The starting design is a 79-residue minibinder that lays two helices against its target, a bacteriophage-related protein from Pseudomonadota.

Starting design: SYYRDFFEFLQEFLEALMRSIPEDPEATRREFEHLQRAFRRGREIMERFAEEMPLSPEEREMEREVERLMEELERRLRQ

Target: MLQEQKRAGEFLIAEGNGSLSRENIVIASGSGALVAGTVLGKVTASGEYGPYDNDDTTTGLGAAAGILYAPVDATSAATAAVLIARHAEVDGDLLTGLDATGTADLAALQIIVR

Co-folded model of the target and the binder:
Amino acid sequence: MLQEQKRAGEFLIAEGNGSLSRENIVIASGSGALVAGTVLGKVTASGEYGPYDNDDTTTGLGAAAGILYAPVDATSAATAAVLIARHAEVDGDLLTGLDATGTADLAALQIIVR
Amino acid sequence: SYYRDFFEFLQEFLEALMRSIPEDPEATRREFEHLQRAFRRGREIMERFAEEMPLSPEEREMEREVERLMEELERRLRQ
Repeated sequence: MLQEQKRAGEFLIAEGNGSLSRENIVIASGSGALVAGTVLGKVTASGEYGPYDNDDTTTGLGAAAGILYAPVDATSAATAAVLIARHAEVDGDLLTGLDATGTADLAALQIIVR
Repeated sequence: SYYRDFFEFLQEFLEALMRSIPEDPEATRREFEHLQRAFRRGREIMERFAEEMPLSPEEREMEREVERLMEELERRLRQ
């Protein structure tokens, strides 16, 4: 049953060429069920992604690295996903986990939060 | 272009951080260090796509202003 689940890419206002703005990634096992629009960081050691967490100073998740395009469930296994990695304009009201420093990180990737 | 919004955002954020120094210098330092990393990553992106999306002369001037503000903020935080 779908309730208030955001649709894939619903947060996108504008996007450059999808092959340039999107990347295929792996969400780390144990990251839970994540909704479209979740701000993600990259674990430096593994190259896998998980929820952005500004309080993380050790793994790499403290730097926002993009936005999850479509919902995934990575509770029990590492899971393939699509990342909005650069060159997009997005609706901040539809993002999950965003804060001021995460907004700066996304802006550096030319992902502009409106 | 994309770079104008990025530089305007950084400029505004840096100016706000300068005003925050008297209230909470430790938090300001942490946020400033985060912004320094974000700026370096932004430069890497601009370099990667330089042929497709070169900086305009105006955007180069905006980048220099951001750099000047970062140097000034760093100086104030070390005092």

All structures and binding effects here are computed, and would take experiments to confirm.

The binder's first helix sets Phe6, Phe9 and Phe13 against an alanine-rich, largely helical stretch of the target, from Ala100 to Ala108, while its Asp5 pairs with target Arg114. The second helix runs from a hydrogen bond between its His34 and target Asp105 toward the target loop carrying Arg86 and His87. Each step alters the best design so far.

Q: Binder Asp5 touches target Ile112 and Arg114. In the second helix, Ala38 rests on target Ala104, and Arg41 grazes target Ala63 and Asp105. What does D5Y/A38L/R41V do to complex formation?

A: It is predicted to be strongly disfavoured, and no reliable pose emerges. Losing the salt bridge and crowding position 38 are both plausible causes.

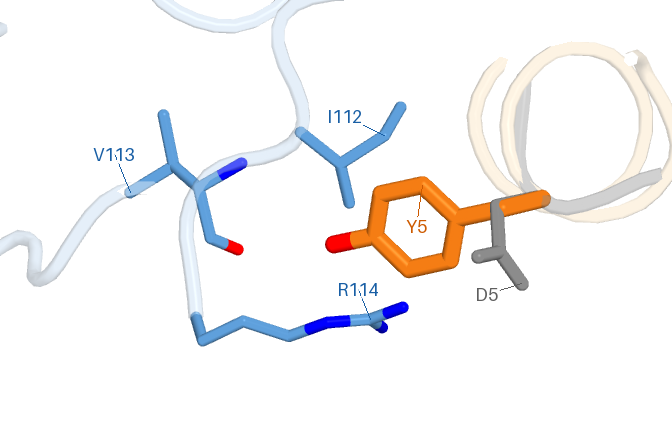
D5Y is laid onto the earlier pose near target Ile112, Val113 and Arg114, with the old side chain gray, the new one orange and target residues blue. The close-ups each come from a single predicted structure, whose polar contacts are dashed; the description keeps to bonds found in a majority of the models.

Q: Binder Phe6 covers target Ala107 and Ala108, Ala38 meets target Ala104, and Met46, in the second helix, has no lasting contact. Would you keep or drop F6M/A38V/M46Q?

A: Drop it; predicted binding suffers. Met6 retains both alanines and adds target Gln110, Val38 adds target Ala108, and Gln46 stays free. Despite these and other gains, binder Phe13 leaves target Ala100 and binder His34 packs less closely against target Asp105. Flexible methionine may be a poor substitute for a flat ring.

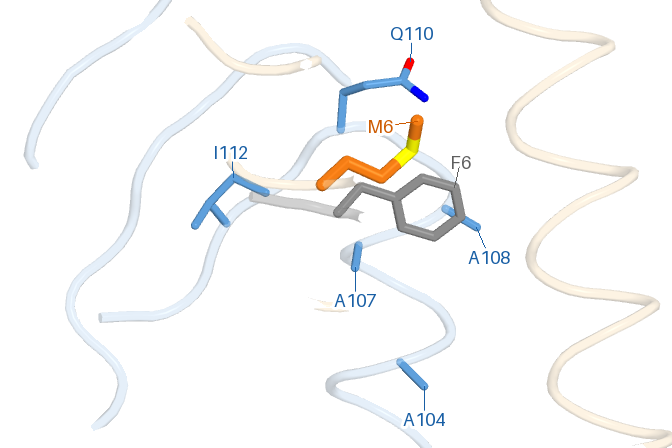
F6M is shown with target Ala104, Ala107, Ala108, Gln110 and Ile112.

Q: With binder Ala38 on target Ala104, and Arg41 skimming target Ala63 and Asp105, is A38L/R41I a help, a hindrance or neither?

A: A large hindrance in the prediction, with no dependable placement. Binder Asp5 is intact this time, so suspicion falls on leucine's bulk or the loss of a positive charge near target Asp105.

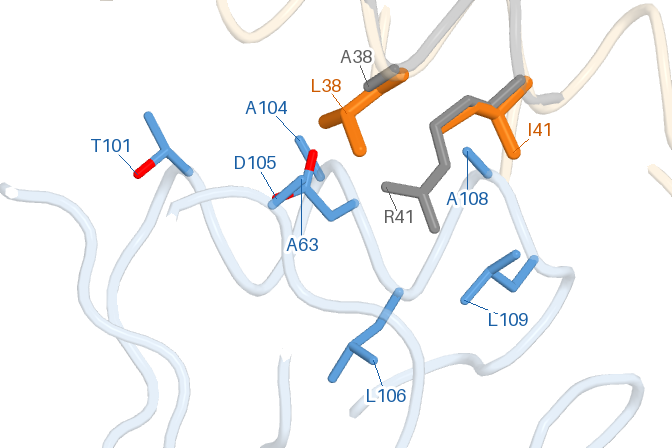
R41I and A38L are laid onto the earlier pose near target Ala63, Ala104, Asp105 and Ala108.

Q: Binder Asp5 pairs with target Arg114, Ala38 meets target Ala104, and Phe49, in the second helix, leans on target Arg86 and His87. How does D5G/A38L/F49Q affect complex formation?

A: It is predicted to be heavily disfavoured, and the pose is uncertain. Every Leu38 variant has fared this way, but here glycine also removes a salt bridge and may loosen the helix, while glutamine gives up aromatic packing.

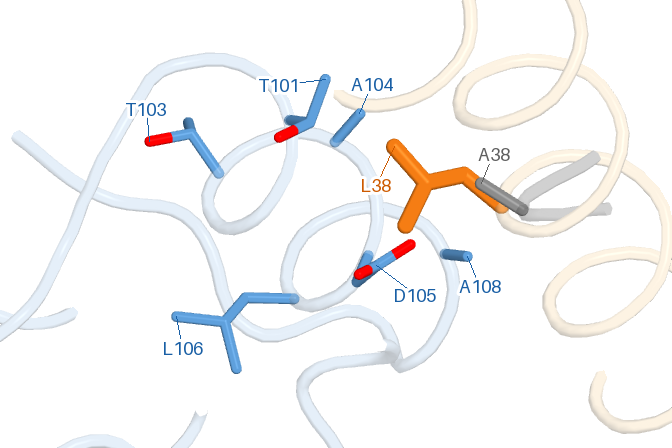
A38L is laid onto the earlier pose among target Thr101, Ala104, Asp105 and Ala108.

Q: Binder Ala38 touches target Ala104, and Arg48, on the same helix, lies near the like charge of target Arg86. Is A38V/R48Y one to keep or drop?

A: Drop it; modelled binding weakens. Val38 adds target Ala108 and the charge repulsion goes, but Tyr48 finds no stable partner. Binder Arg41 and Phe49 gain packing, while Phe13 and His34 lose the same contacts as in the previous valine variant. Valine may shift how the helices sit, though its own effect is not isolated.

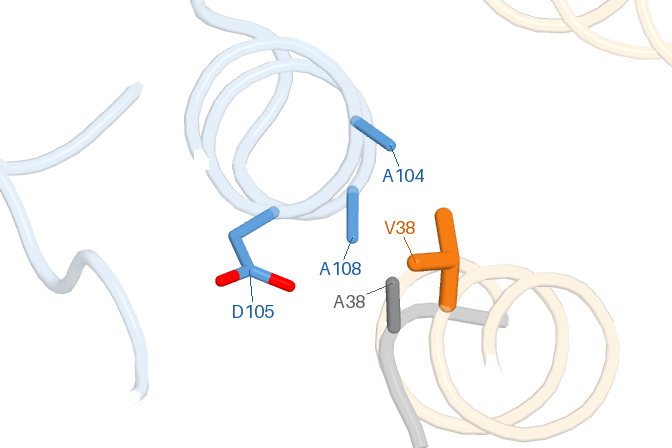
A38V is shown with target Ala104, Asp105 and Ala108.

Q: Binder Tyr2, at the start of the first helix, only brushes target Gln110, and Ile45, in the second, rests on target Leu109. What is your verdict on Y2T/I45V?

A: A large predicted help, and both substitutions are carried forward. Thr2 lightly touches target Gln110 and Ile112, and Val45 still meets target Leu109. Binder Tyr3 gains a backbone hydrogen bond to target Gln110, Asp5 no longer sits by the like-charged target Glu89, and Phe13 trades target Ala104 for Thr101. One or both smaller side chains may let the binder settle more comfortably.

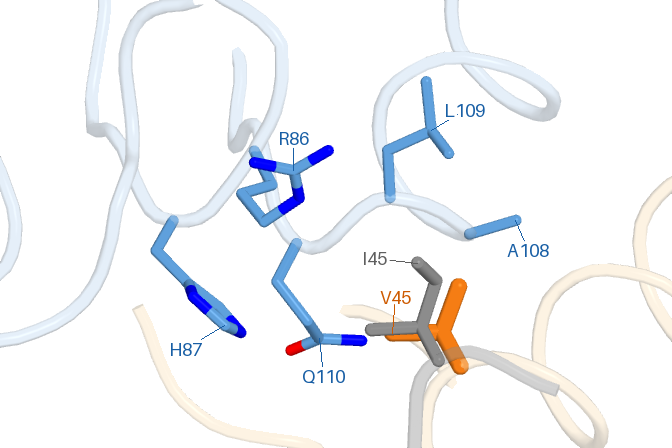
I45V is shown with target Arg86, His87, Ala108, Leu109 and Gln110.

Q: Binder Ser1 is free at the chain's tip, Phe6 covers target Ala107 and Ala108, and Phe13 lies on target Ala100 and Thr101. What do you expect of S1E/F6I/F13V?

A: Complex formation is predicted to be strongly disfavoured, with no trustworthy pose. Target alanines offer little relief to grip, and smaller, branched side chains probably cover them less well than broad rings do.

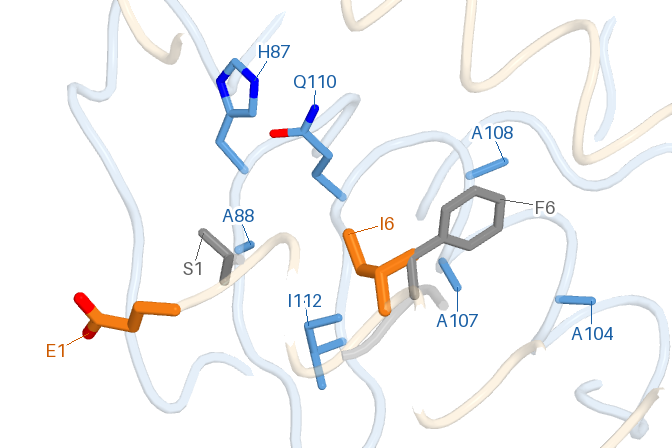
F6I and S1E are shown with target residues including His87, Ala107, Ala108 and Gln110.

Q: Binder Thr2 skims target Gln110 and Ile112, Ala38 meets target Ala104, and Phe49 lies against target Arg86 and His87. Would you keep or drop T2F/A38V/F49Y?

A: Keep it; predicted binding improves, making this the best design so far. Phe2 nestles among target Glu15, Gly16, His87, Ala88 and Gln110. Tyr49 retains the old ring's contacts, adds target Leu20 and hydrogen-bonds to target Arg86, while Val38 spans target Ala104 and Ala108.

The binder loses the Tyr3 backbone hydrogen bond and the Phe13 packing, but the newly engaged rings probably outweigh that. Valine also appeared in two poorer variants, so its share of the gain is unclear.

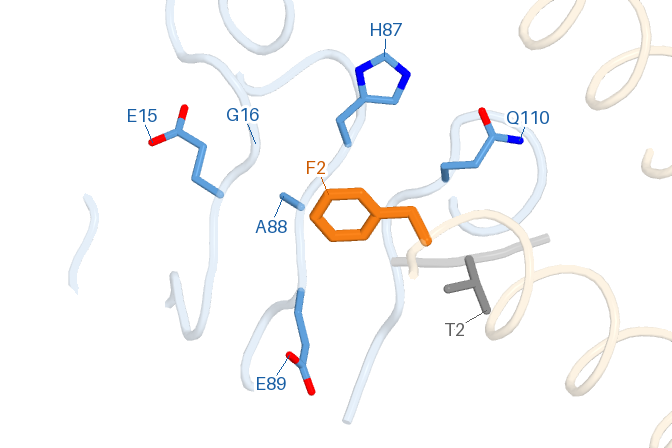
T2F is shown with target Glu15, Gly16, His87, Ala88, Glu89 and Gln110.

Q: Binder Phe2 sits by target Gly16, His87 and Ala88, while the binder's own Glu12 and Glu15, on the same helix, make no lasting contact. Does F2Y/E12D/E15Q help, hinder or do neither?

A: It is predicted to hinder greatly. Tyr2 retains only a glancing touch on target Gln110, and binder Asp12 and Gln15 stay off the target. The likeliest explanation is that the site occupied by phenylalanine cannot accommodate an added hydroxyl, which needs both room and a hydrogen-bond partner.

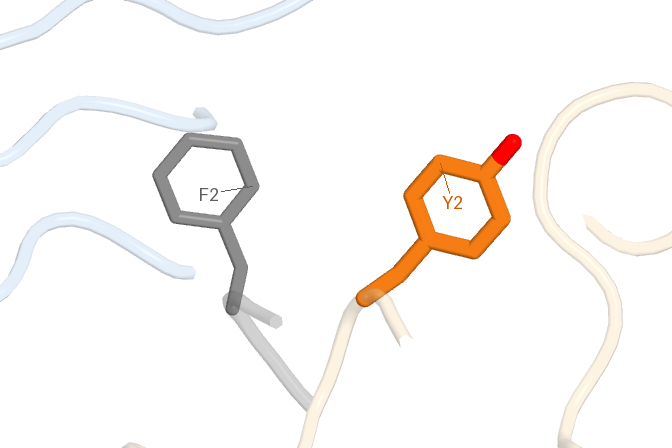
F2Y is shown with the old binder laid onto the new pose and no target residue near enough to draw.

Q: Binder Gln11, in the first helix, has no regular partner, and Met46 just reaches target Gln110. What does Q11M/M46Q do to complex formation?

A: It is predicted to leave it about unchanged, and the substitutions are not carried forward. Met11 stays free and Gln46 makes the same faint contact. Both positions seem peripheral enough to tolerate a swap between flexible side chains of similar size.

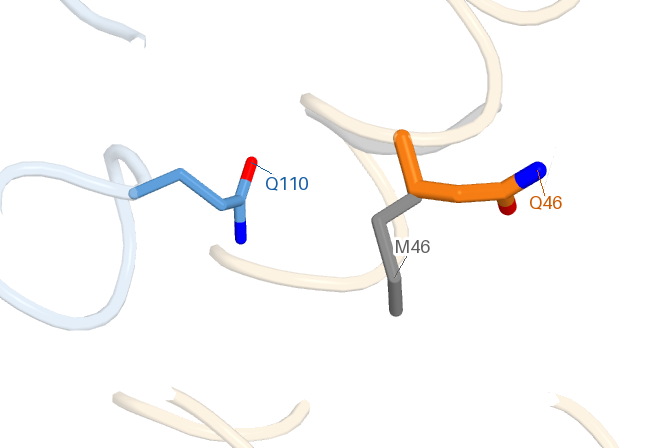
M46Q is shown beside target Gln110.

Q: Binder Asp5 touches target Ile112 and pairs with target Arg114, Phe9 covers target Thr103, Ala104 and Ala107, and Phe13 now grazes target Ala104. Should D5N/F9H/F13Y be kept or dropped?

A: Dropped; computed binding suffers badly, and no convincing pose remains. Asparagine lacks the charge for a salt bridge, and histidine puts a more polar ring on a patch rich in methyl groups. Either could be responsible, and Tyr13 cannot be cleared.

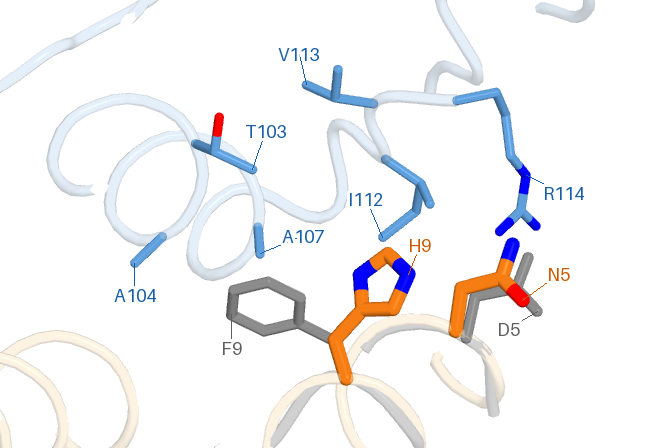
F9H and D5N are laid onto the earlier pose near target Thr103, Ala104, Ala107, Ile112 and Arg114.

Q: Binder Phe2 is tucked beside target Gly16 and Ala88, and Tyr49 touches target Leu20, Arg86 and His87. What is your verdict on F2Y/Y49F?

A: A large predicted hindrance. Tyr2 again only brushes target Gln110. Phe49 still lies on target Arg86 and His87, but loses the hydrogen bond and the contact with target Leu20. A hydroxyl thus appears useful at position 49 and costly at position 2, although this step cannot separate the two effects.

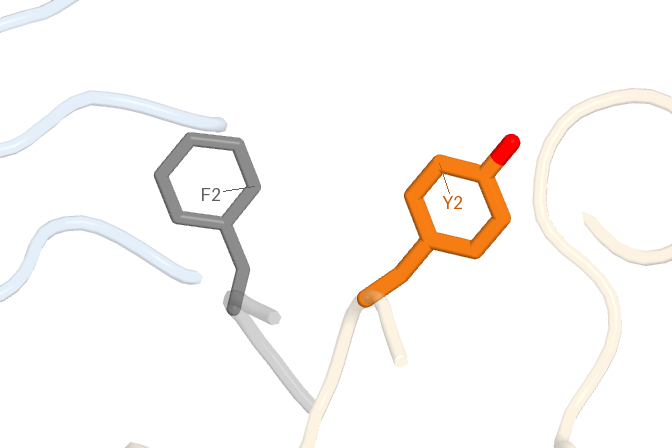
F2Y is shown with the old binder overlaid on the new pose, with no target residue within drawing range.

Q: Binder Phe2 lies against target Gly16, His87 and their neighbours, and Val38 covers target Ala104 and Ala108. How does F2Y/V38R affect complex formation?

A: It is predicted to be strongly disfavoured. The binder adopts a different pose, with Tyr2 skimming target Thr79 and Ala80, and Arg38 forming a salt bridge to target Glu23 near the like-charged target Arg86. A long, charged side chain probably cannot fit against the alanines where valine sat.

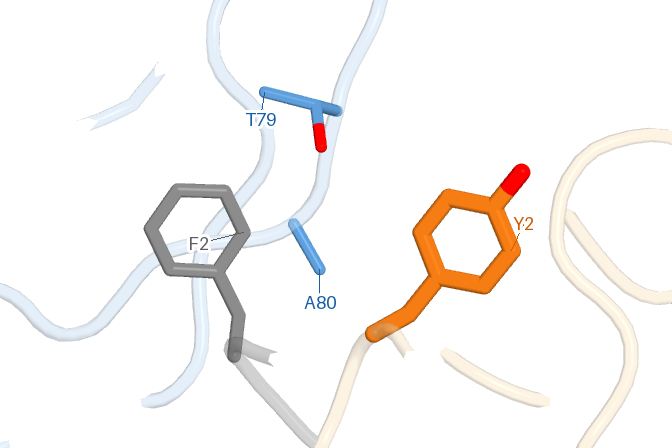
F2Y is shown near target Thr79 and Ala80, with the old binder laid onto the new pose.

Q: Binder Phe2 fills the site by target His87 and Ala88, while His34 touches target Thr101 and hydrogen-bonds to target Asp105. Would you keep or drop F2W/H34N?

A: Drop it; expected binding falls sharply, and the binder cannot be placed with confidence. Tryptophan may be too large for the site, and the shorter asparagine may not reproduce histidine's contacts.

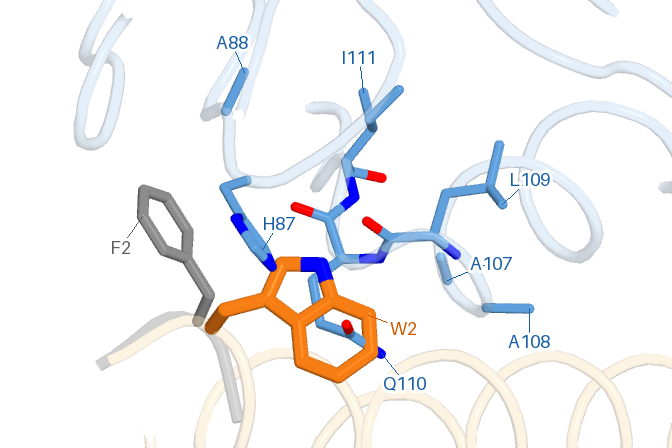
F2W is laid onto the earlier pose near target His87, Ala88 and Ala107 through Ile111.

Q: In the binder's second helix, Gly42 lightly meets target Ala108 and Gln110, and Met46 grazes target Gln110. Is G42Y/M46H a help, a hindrance or neither?

A: A major hindrance, as modelled. Tyr42 makes the same faint contacts as glycine, and His46 has no steady partner. These small contact changes do not explain so large a loss.

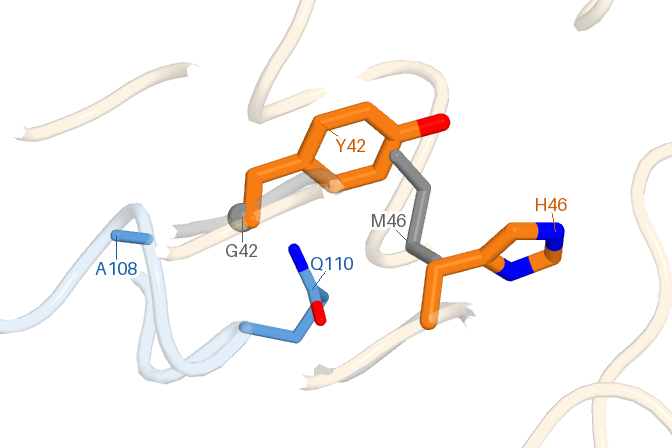
G42Y and M46H are shown with target Ala108 and Gln110.

Q: Binder Phe2 sits by target Gly16 and Ala88, His34 engages target Thr101 and Asp105, and Val38 rests on target Ala104 and Ala108. What do you expect of F2Y/H34Y/V38Y?

A: Complex formation is predicted to be heavily disfavoured, and the pose changes. Tyr34 and Tyr38 lie on target Leu20, Tyr38 also touches target Arg22 and hydrogen-bonds to its backbone, and Tyr2 brushes target Thr79 and Ala80. The bulky rings probably prevent the second helix from approaching its former site.

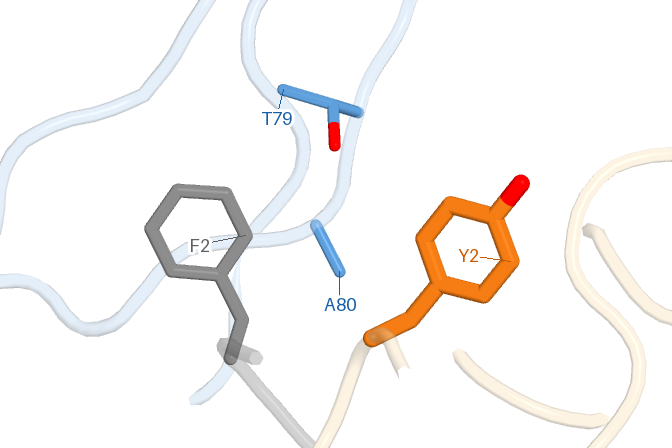
F2Y is shown beside target Thr79 and Ala80, with the old binder overlaid on the new pose.

The best design overall comes from Y2T/I45V followed by T2F/A38V/F49Y. It differs from the start by Y2F/A38V/I45V/F49Y and is predicted to bind far better, with a confidently modelled interface.

Final design: SFYRDFFEFLQEFLEALMRSIPEDPEATRREFEHLQRVFRRGREVMERYAEEMPLSPEEREMEREVERLMEELERRLRQ

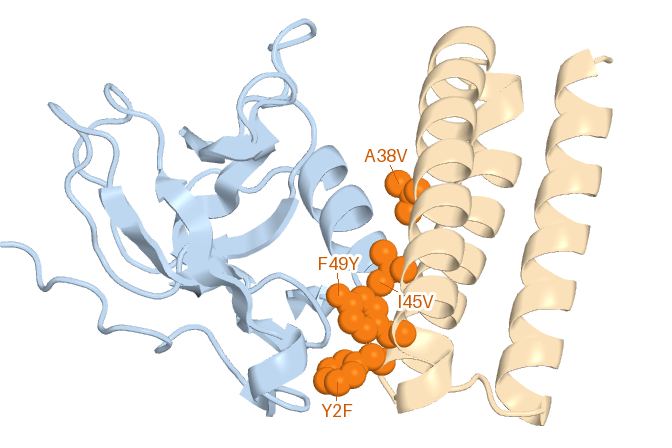
The whole final complex is shown with the target pale blue, the binder pale orange and side chains that differ from the start as orange spheres.

Q: What does this target want from a binder?

A: On the first helix, the predictions favour phenylalanine at position 2, seated among target Glu15, Gly16, His87, Ala88 and Gln110. They also favour retaining Phe6 and Phe9 over the target's alanine-rich helix, and Asp5 opposite target Arg114. On the second helix, they favour His34 for its hydrogen bond to target Asp105, a compact nonpolar residue at 38, and Tyr49 to pack against and hydrogen-bond with target Arg86. The best design also keeps positions 42 and 45 small, as glycine and valine.

The predictions go against variants that replace binder Phe2 with tyrosine or tryptophan, put leucine, arginine or tyrosine at 38, pair Tyr42 with His46, or remove the charge at 5 or the phenyl rings at 6 and 9. Since every step combines substitutions, these preferences for individual positions remain inferences.